We start with a nanobody modelled against a cupin type-2 domain-containing protein from Bacteroidota.

Here is the target: MKNTAKELQSIPIESTDINTIREVYNFTRTIEGKELSSFNLIRFIVNPDSLSDLDRHEAKEYWYFAKGNGLLYINGNEVQAKEGEVYFFDSLVTHQVKNLSHETNLEILSIWW

And here is the nanobody: DVQLVESGGGLVQPGGSLRLSCAASGRTSSFYAVGWFRQAPGKAREFVVAINFNGDTEDAVSLEGRFTISRDNAKNTVYLQINSLRPEDTAVYYCASTSSFKSIDVSLEENYLYWGQGTLVTVSS

Predicted structure:
Amino acid sequence: MKNTAKELQSIPIESTDINTIREVYNFTRTIEGKELSSFNLIRFIVNPDSLSDLDRHEAKEYWYFAKGNGLLYINGNEVQAKEGEVYFFDSLVTHQVKNLSHETNLEILSIWW
Amino acid sequence: DVQLVESGGGLVQPGGSLRLSCAASGRTSSFYAVGWFRQAPGKAREFVVAINFNGDTEDAVSLEGRFTISRDNAKNTVYLQINSLRPEDTAVYYCASTSSFKSIDVSLEENYLYWGQGTLVTVSS
Repeated sequence: MKNTAKELQSIPIESTDINTIREVYNFTRTIEGKELSSFNLIRFIVNPDSLSDLDRHEAKEYWYFAKGNGLLYINGNEVQAKEGEVYFFDSLVTHQVKNLSHETNLEILSIWW
Repeated sequence: DVQLVESGGGLVQPGGSLRLSCAASGRTSSFYAVGWFRQAPGKAREFVVAINFNGDTEDAVSLEGRFTISRDNAKNTVYLQINSLRPEDTAVYYCASTSSFKSIDVSLEENYLYWGQGTLVTVSS
């Protein structure tokens, strides 16, 4: 079995509405000559008092709240998300988070496929 | 929220050309990936071409390269150049956008959050 961590792809995308630092990792794994489905890993930051982009996509996604808390909107419904929690977004589920802190960044680790 | 306004549609003769525009206003981070779709009378809406913020493009193979997309990020505007127009290109053309680079298949309508109202292109003698 061969499992290779792939090239880091840094996508420095900064919108006028938030400062987002995005580091995108793509993983490909081959077992017995078959390439298994890859997944992507991104770490992004939502600045104090800021709202992430509203997002919706076919890819499935987990968000791990690595540092800080947020007000998470899932299909428009509010959830208080706390550091250490994990949330799952199935295909086409809308999601957006607001950083409730006035002083510290919200840091989220996302896995999507 | 972003609002998308298409323009540039009209009546054109076969073999002619048109340039369509899609101008974005509002939250421009939602103008990350932009796709053009079209709907001919009585038909399902179909993918034409898409462009990412960095300029990478993907087009529908069946359109034989007659459709060229470009973007001007300073103006938050995307252009669709349509060349060698044929009667079967007659359709309402829609601009669509999303903030997501996690859309795996840019040809799927459901991956786009925001849609313009469309601009009509008519190709007739």

Residues are numbered sequentially along each chain, not by an antibody scheme. Every structure and effect on binding here is a presumably reasonable guess from structure prediction, and nothing is measured.

The binder's CDR3 loop lies along the target from Asp53 to Ala59 and reaches its Glu61 and Trp112. CDR1 meets the target's Asp17 and Asp53, while CDR2 rests on its Ile11. Each trial makes substitutions in the baseline, our best design so far.

## Trial 1: D105Y, L113A

Binder Asp105 grazes target Glu58, and binder Leu113 lies across target Leu54, Asp55 and Arg56. Substituting both is predicted to be damaging, and the variant cannot be placed reliably. Alanine may be too short to cover that stretch, though the tyrosine could also be responsible.

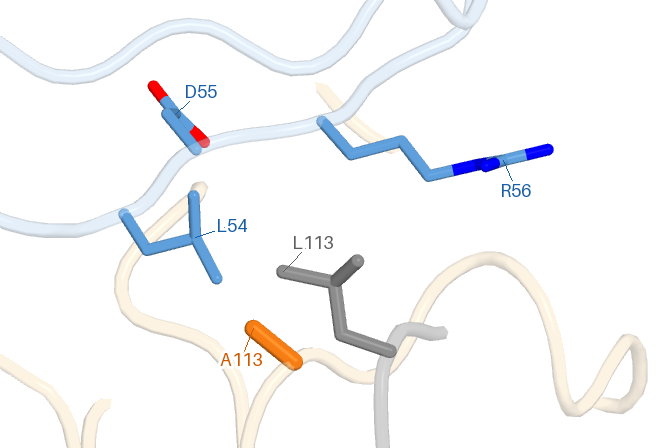
L113A beside target Leu54, Asp55 and Arg56, with the old side chain gray, the new one orange and target residues blue. Dashes in these pictures mark polar contacts in a single prediction; only those that persist from model to model count as bonds in the text.

## Trial 2: F101E, E110D, L113Y

Binder Phe101 sits against target Arg22, Ile42 and Trp112. Binder Glu110 touches target Leu92 and, like binder Leu113, target Arg56. The variant comes out behind in the prediction, its position uncertain. Putting a charge against largely nonpolar surface at binder position 101 is one plausible cost.

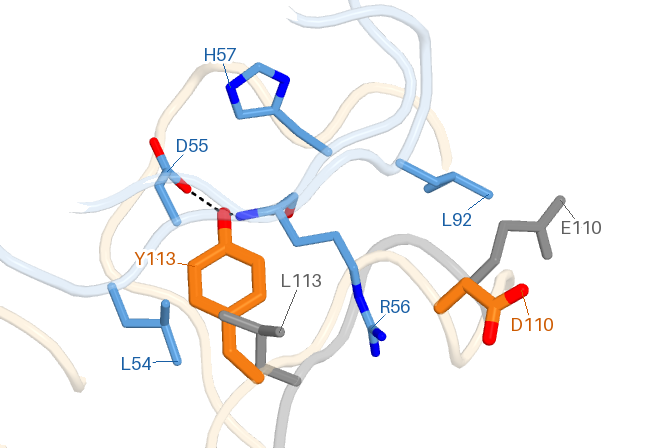
L113Y and E110D with target Leu54 through His57 and Leu92.

## Trial 3: S100A, I104M, Y114N

Binder Ser100 hydrogen-bonds to target Asp55, while binder Ile104 touches target Ala59 and binder Tyr114 brushes target Leu54. The modelled interaction gets weaker, with no dependable arrangement to inspect. Alanine lacks serine's hydrogen-bonding hydroxyl, which may be part of the reason.

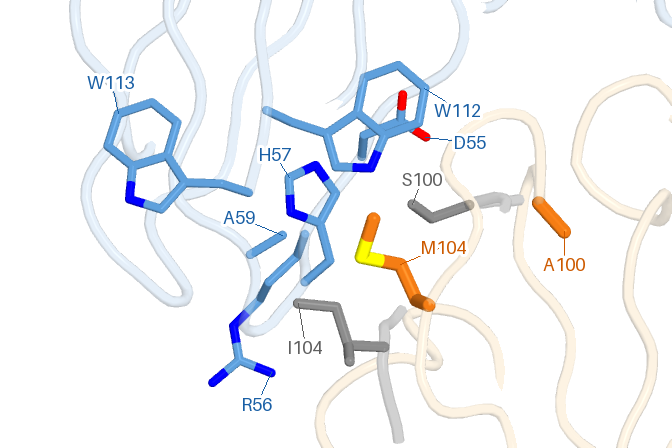
S100A and I104M near target Asp55, His57, Ala59 and Trp112.

## Trial 4: R27S, S29R, K102N

Binder Arg27 forms salt bridges with target Asp17 and Asp53, and binder Ser29 hydrogen-bonds to the latter. Binder Lys102 pairs with target Glu61. This variant is expected to be a weaker binder, and its contacts are unresolved. Two positive charges leave acidic partners, and the new arginine perhaps cannot compensate.

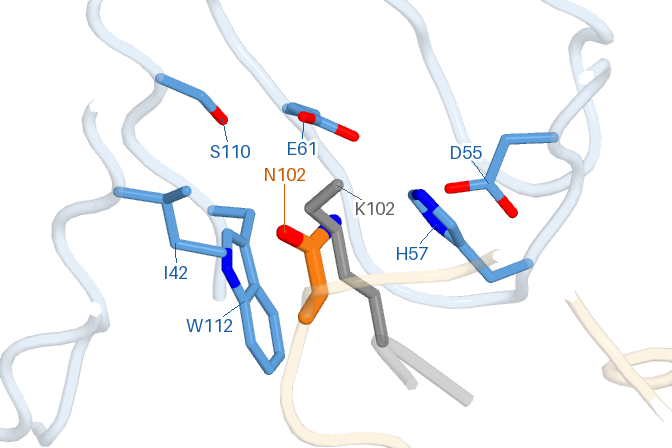
K102N among target His57, Glu61 and Trp112.

## Trial 5: L113H, Y114E

Binder Leu113 covers target Leu54 through Arg56, with binder Tyr114 at the edge of that patch. The pair of substitutions is predicted to be damaging. No trustworthy complex emerges, but more polar side chains may suit the target's Leu54 poorly.

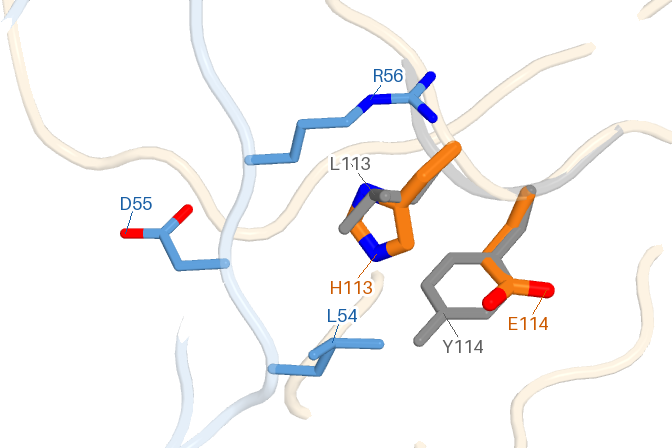
L113H and E114's substitution, Y114E, laid onto the baseline pose beside target Leu54, Asp55 and Arg56.

## Trial 6: S99K, Y112F, Y114D

Binder Ser99 touches target Asp53 and bonds to the backbone of target Leu54, which binder Tyr114 skims. Binder Tyr112 uses its own backbone to bond to target Arg56. The variant falls behind in the prediction and has no clear placement. Phenylalanine could keep a backbone bond, so a crowded lysine or an added acid near acidic surface seems a likelier cause. The starting design remains the baseline.

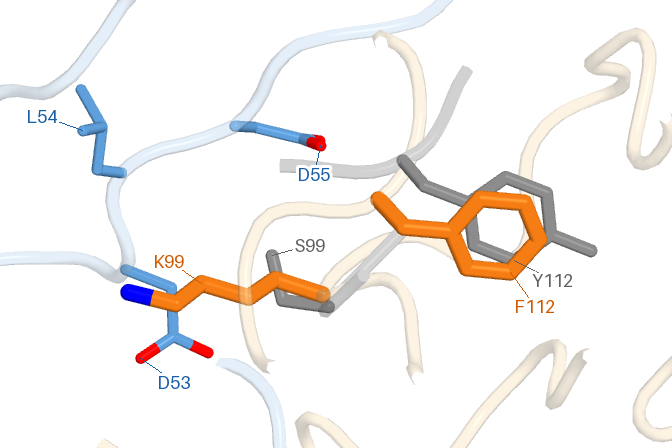
S99K and Y112F with target Asp53, Leu54 and Asp55.

## Trial 7: F53R, K102M

Binder Phe53 rests on target Ile11. Binder Lys102, besides pairing with target Glu61, lies against target His57 and Trp112. These substitutions are predicted to be tolerated, with no real gain, so the baseline stays.

The arginine finds no lasting partner, and binder Ser100 loses its contacts. Methionine keeps the lysine's packing without the salt bridge, suggesting that a long side chain supplies much of what this site needs.

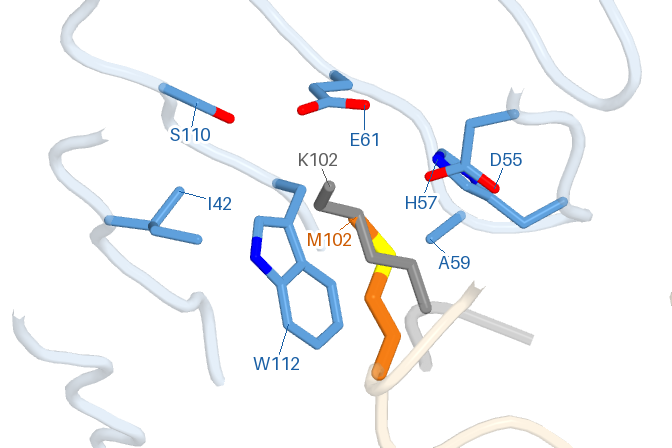
K102M among target His57, Glu61 and Trp112.

## Trial 8: F31W, S103A

Binder Phe31 has no consistent target contact, and binder Ser103 only brushes target Arg56 and His57. The modelled interaction gets stronger, and both substitutions enter the baseline.

The tryptophan just reaches target Ile13, and the alanine grazes target His57. Binder Ser99 shifts its hydrogen bonding from target Leu54 to target Asp55 and Arg56, while binder Ser29 releases target Asp53. The loops may settle more favorably, but such light new contacts don't explain the gain.

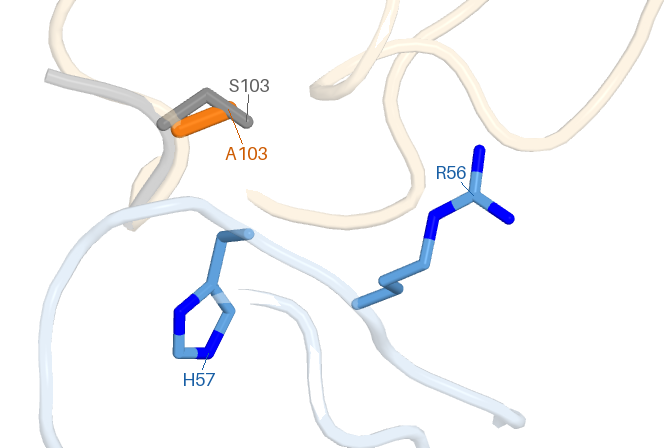
S103A beside target Arg56 and His57.

## Trial 9: K102G, D105Y, Y112V

Binder Lys102 sits among target His57, Glu61 and Trp112. Binder Asp105 lies near the like-charged target Glu58, and binder Tyr112 bonds to target Arg56. The result is expected to be a much weaker binder, with no reliable pose. Glycine removes both the lysine's packing and its charge, plausibly outweighing any relief of repulsion.

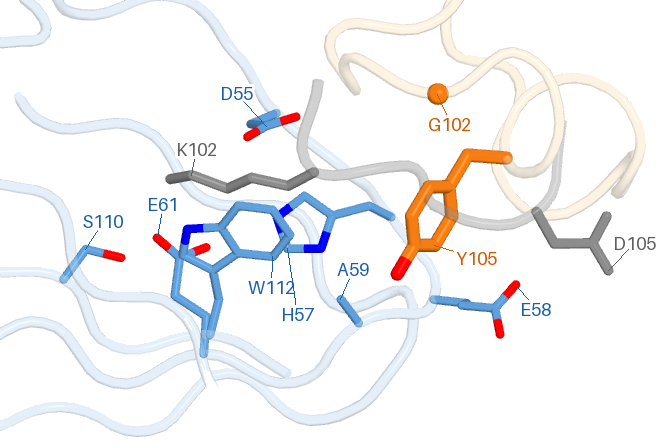
K102G and D105Y laid onto the baseline pose near target His57, Glu58, Glu61 and Trp112.

## Trial 10: N54T, A103Y

Binder Asn54 makes no steady contact, and binder Ala103 scarcely reaches target His57. The prediction comes out about level, and we keep the baseline. Neither new side chain engages the target, which may explain why little changes, although the backbone of binder Asp105 gains a bond to target Glu58.

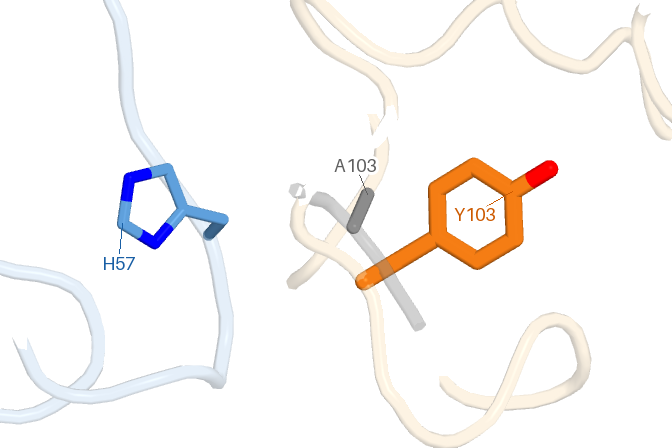
A103Y with target His57.

## Trial 11: W31K, N54Y, N111K

Binder Trp31 skims target Ile13, binder Asn54 has no regular partner, and binder Asn111 bonds to the backbone of target Glu58. The modelled interaction gets far weaker, leaving the binder's position in doubt. Losing the asparagine's bond may contribute, but we cannot separate the three effects.

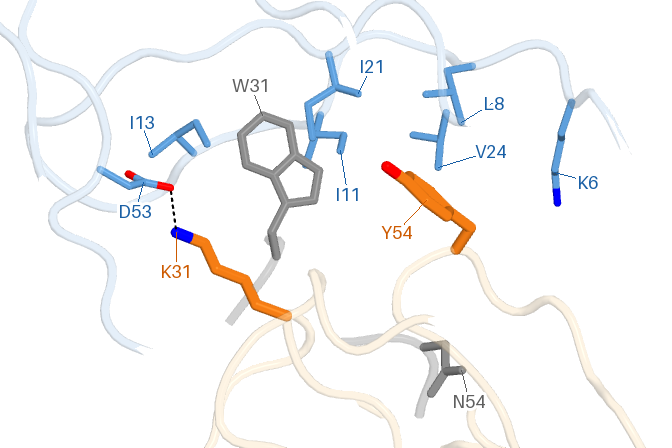
W31K and N54Y with target residues including Ile11 and Ile13.

## Trial 12: I104T, E110Y

In this baseline, binder Ile104 leans on target Trp112. Binder Glu110 touches target Leu92 and bonds through its backbone to target Arg56. The substitutions are predicted to be damaging.

Tyrosine keeps the glutamate's contacts and adds target Glu58, whereas threonine loses hold of the target. Lost nonpolar packing is a likely cost, though the bulky tyrosine could contribute.

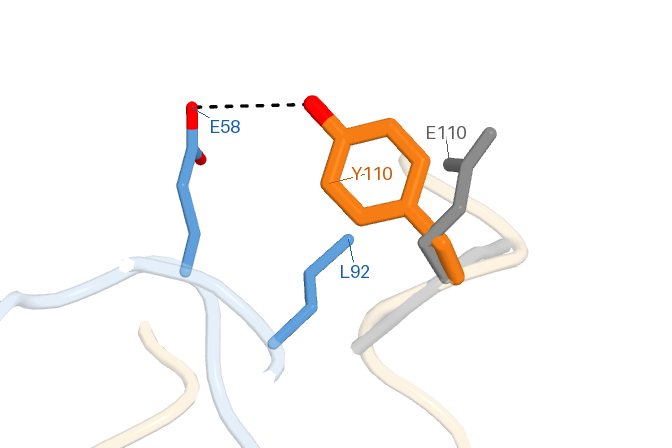
E110Y beside target Glu58 and Leu92.

## Trial 13: R27K, K102D, I104V

Binder Arg27 engages target Leu51 and Asp53. Binder Lys102 pairs with target Glu61 and shares target Trp112 with binder Ile104. This variant comes out far behind in the prediction.

The new lysine keeps a salt bridge and the valine keeps its packing, but the aspartate lands near target Asp55 and Glu61. The binder shifts, and its Phe101 leaves target Trp112. Repulsion is the likely explanation: a site that accepts neutral methionine need not accept a short acid.

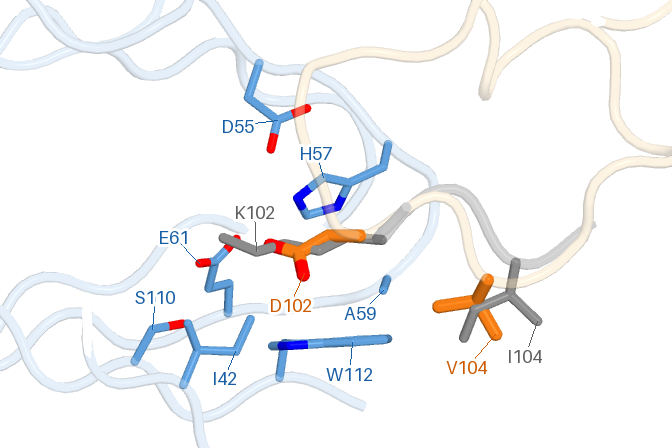
K102D and I104V among target Ile42, Asp55, Glu61 and Trp112.

## Trial 14: F53W, S99G, E110S

Binder Phe53 touches target Ile11, binder Ser99 bonds to target Asp55 and Arg56, and binder Glu110 meets target Arg56 and Leu92. The combination is predicted to be advantageous and becomes the baseline.

Tryptophan stays on target Ile11 and serine on target Leu92, although binder positions 99 and 110 give up their hydrogen bonds. Elsewhere, binder Tyr32 bonds to target Asp53, binder Lys102 bonds to the target's own Ser110, and binder Ile104 gains target Ala59. Smaller residues and one less acid may let CDR3 seat better, but no substitution can take sole credit.

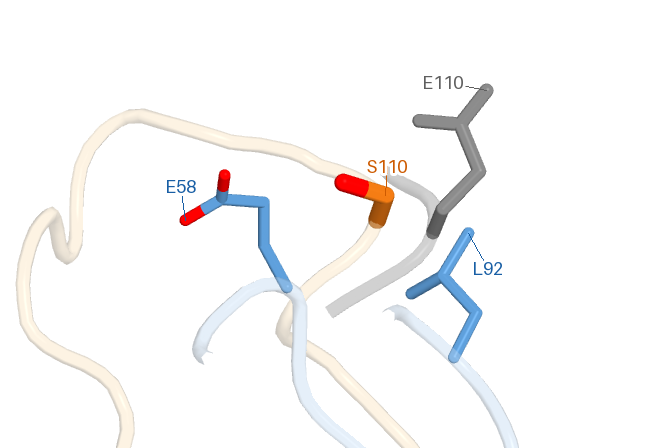
E110S beside target Glu58 and Leu92.

## Trial 15: W53M, L108N

Binder Trp53 lies on target Ile11, and binder Leu108 against target Glu58. With both replaced, the modelled interaction gets weaker.

Methionine still touches target Ile11, and asparagine trades packing for a hydrogen bond to target Glu58. Meanwhile, binder Ile104 loses target Ala59 and Trp113. The new bond may not repay the lost packing.

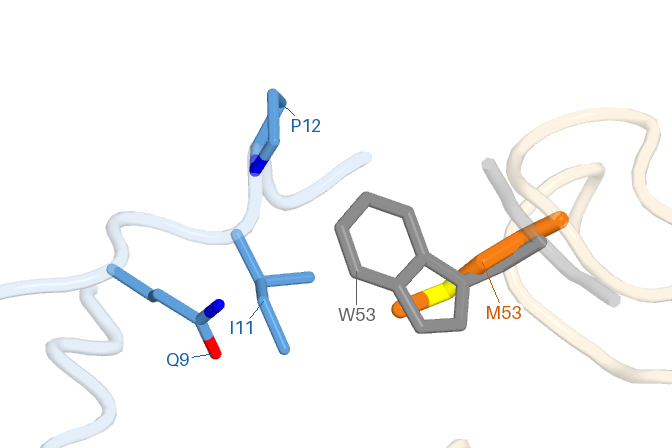
W53M near target Gln9, Ile11 and Pro12.

## Trial 16: S30G, L108H

Binder Ser30 brushes target Glu14, and binder Leu108 again starts against target Glu58. This variant is expected to be a stronger binder, and both substitutions are kept.

Histidine both touches and hydrogen-bonds to target Glu58, whereas leucine and asparagine each do only one. Binder Asn111 gains a bond to that glutamate too, and the backbone of binder Ser100 gains one to target Asp55. These may outweigh the bonds lost by binder Arg27 and Tyr32. The glycine has no stable contact, but could help indirectly.

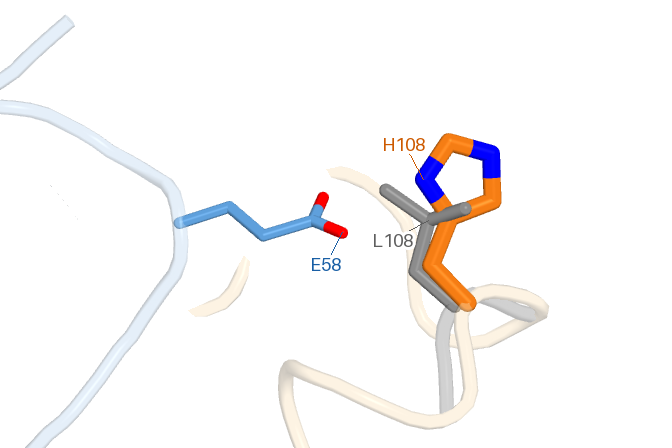
L108H beside target Glu58.

## Trial 17: I104F, L113R

Binder Ile104 nestles against target Ala59, Trp112 and Trp113, while binder Leu113 spans target Leu54 through Arg56. Replacing them is predicted to be severely damaging.

Phenylalanine makes no lasting contact, and arginine holds only target Leu54. Binder Ser100, Lys102 and Tyr112 each lose a hydrogen bond, suggesting that one or both larger side chains unseat the loop.

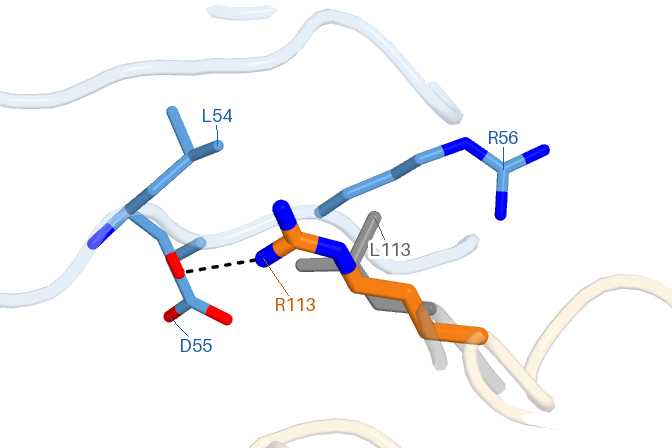
L113R beside target Leu54, Asp55 and Arg56.

## The design and its lessons

The best design is the one from trial 16, which comes out far ahead of the start in the prediction and has a confidently modelled interface. It carries S30G, F31W, F53W, S99G, S103A, L108H and E110S.

Here is its sequence: DVQLVESGGGLVQPGGSLRLSCAASGRTSGWYAVGWFRQAPGKAREFVVAINWNGDTEDAVSLEGRFTISRDNAKNTVYLQINSLRPEDTAVYYCASTGSFKAIDVSHESNYLYWGQGTLVTVSS

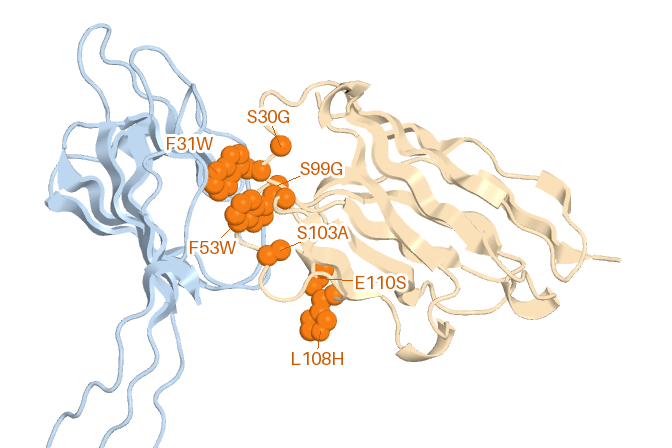
The whole final complex, with the target pale blue, the binder pale orange and side chains that differ from the start as orange spheres.

So what does this target want? The predictions favor a CDR3 that combines close packing with hydrogen bonds to an acidic loop. For packing, they favor aromatic binder Phe101 on target Ile42 and Trp112, and aliphatic side chains at binder Ile104 and Leu113. Binder position 102 suits a long side chain, either lysine paired with target Glu61 or, apparently, neutral methionine.

For hydrogen bonds, they favor binder Ser100 on target Asp55, the backbone of binder Tyr112 on target Arg56, and the donors His108, Ser110 and Asn111 of the binder around target Glu58. Small residues at binder positions 99 and 103 accompany predicted gains, though tyrosine is tolerated at 103.

The predictions argue against a short or acidic residue at binder position 102, an acid at 101, a polar or aromatic residue at 104, and the replacements tried for binder Leu113. Because every trial combines substitutions, each of these preferences remains an inference.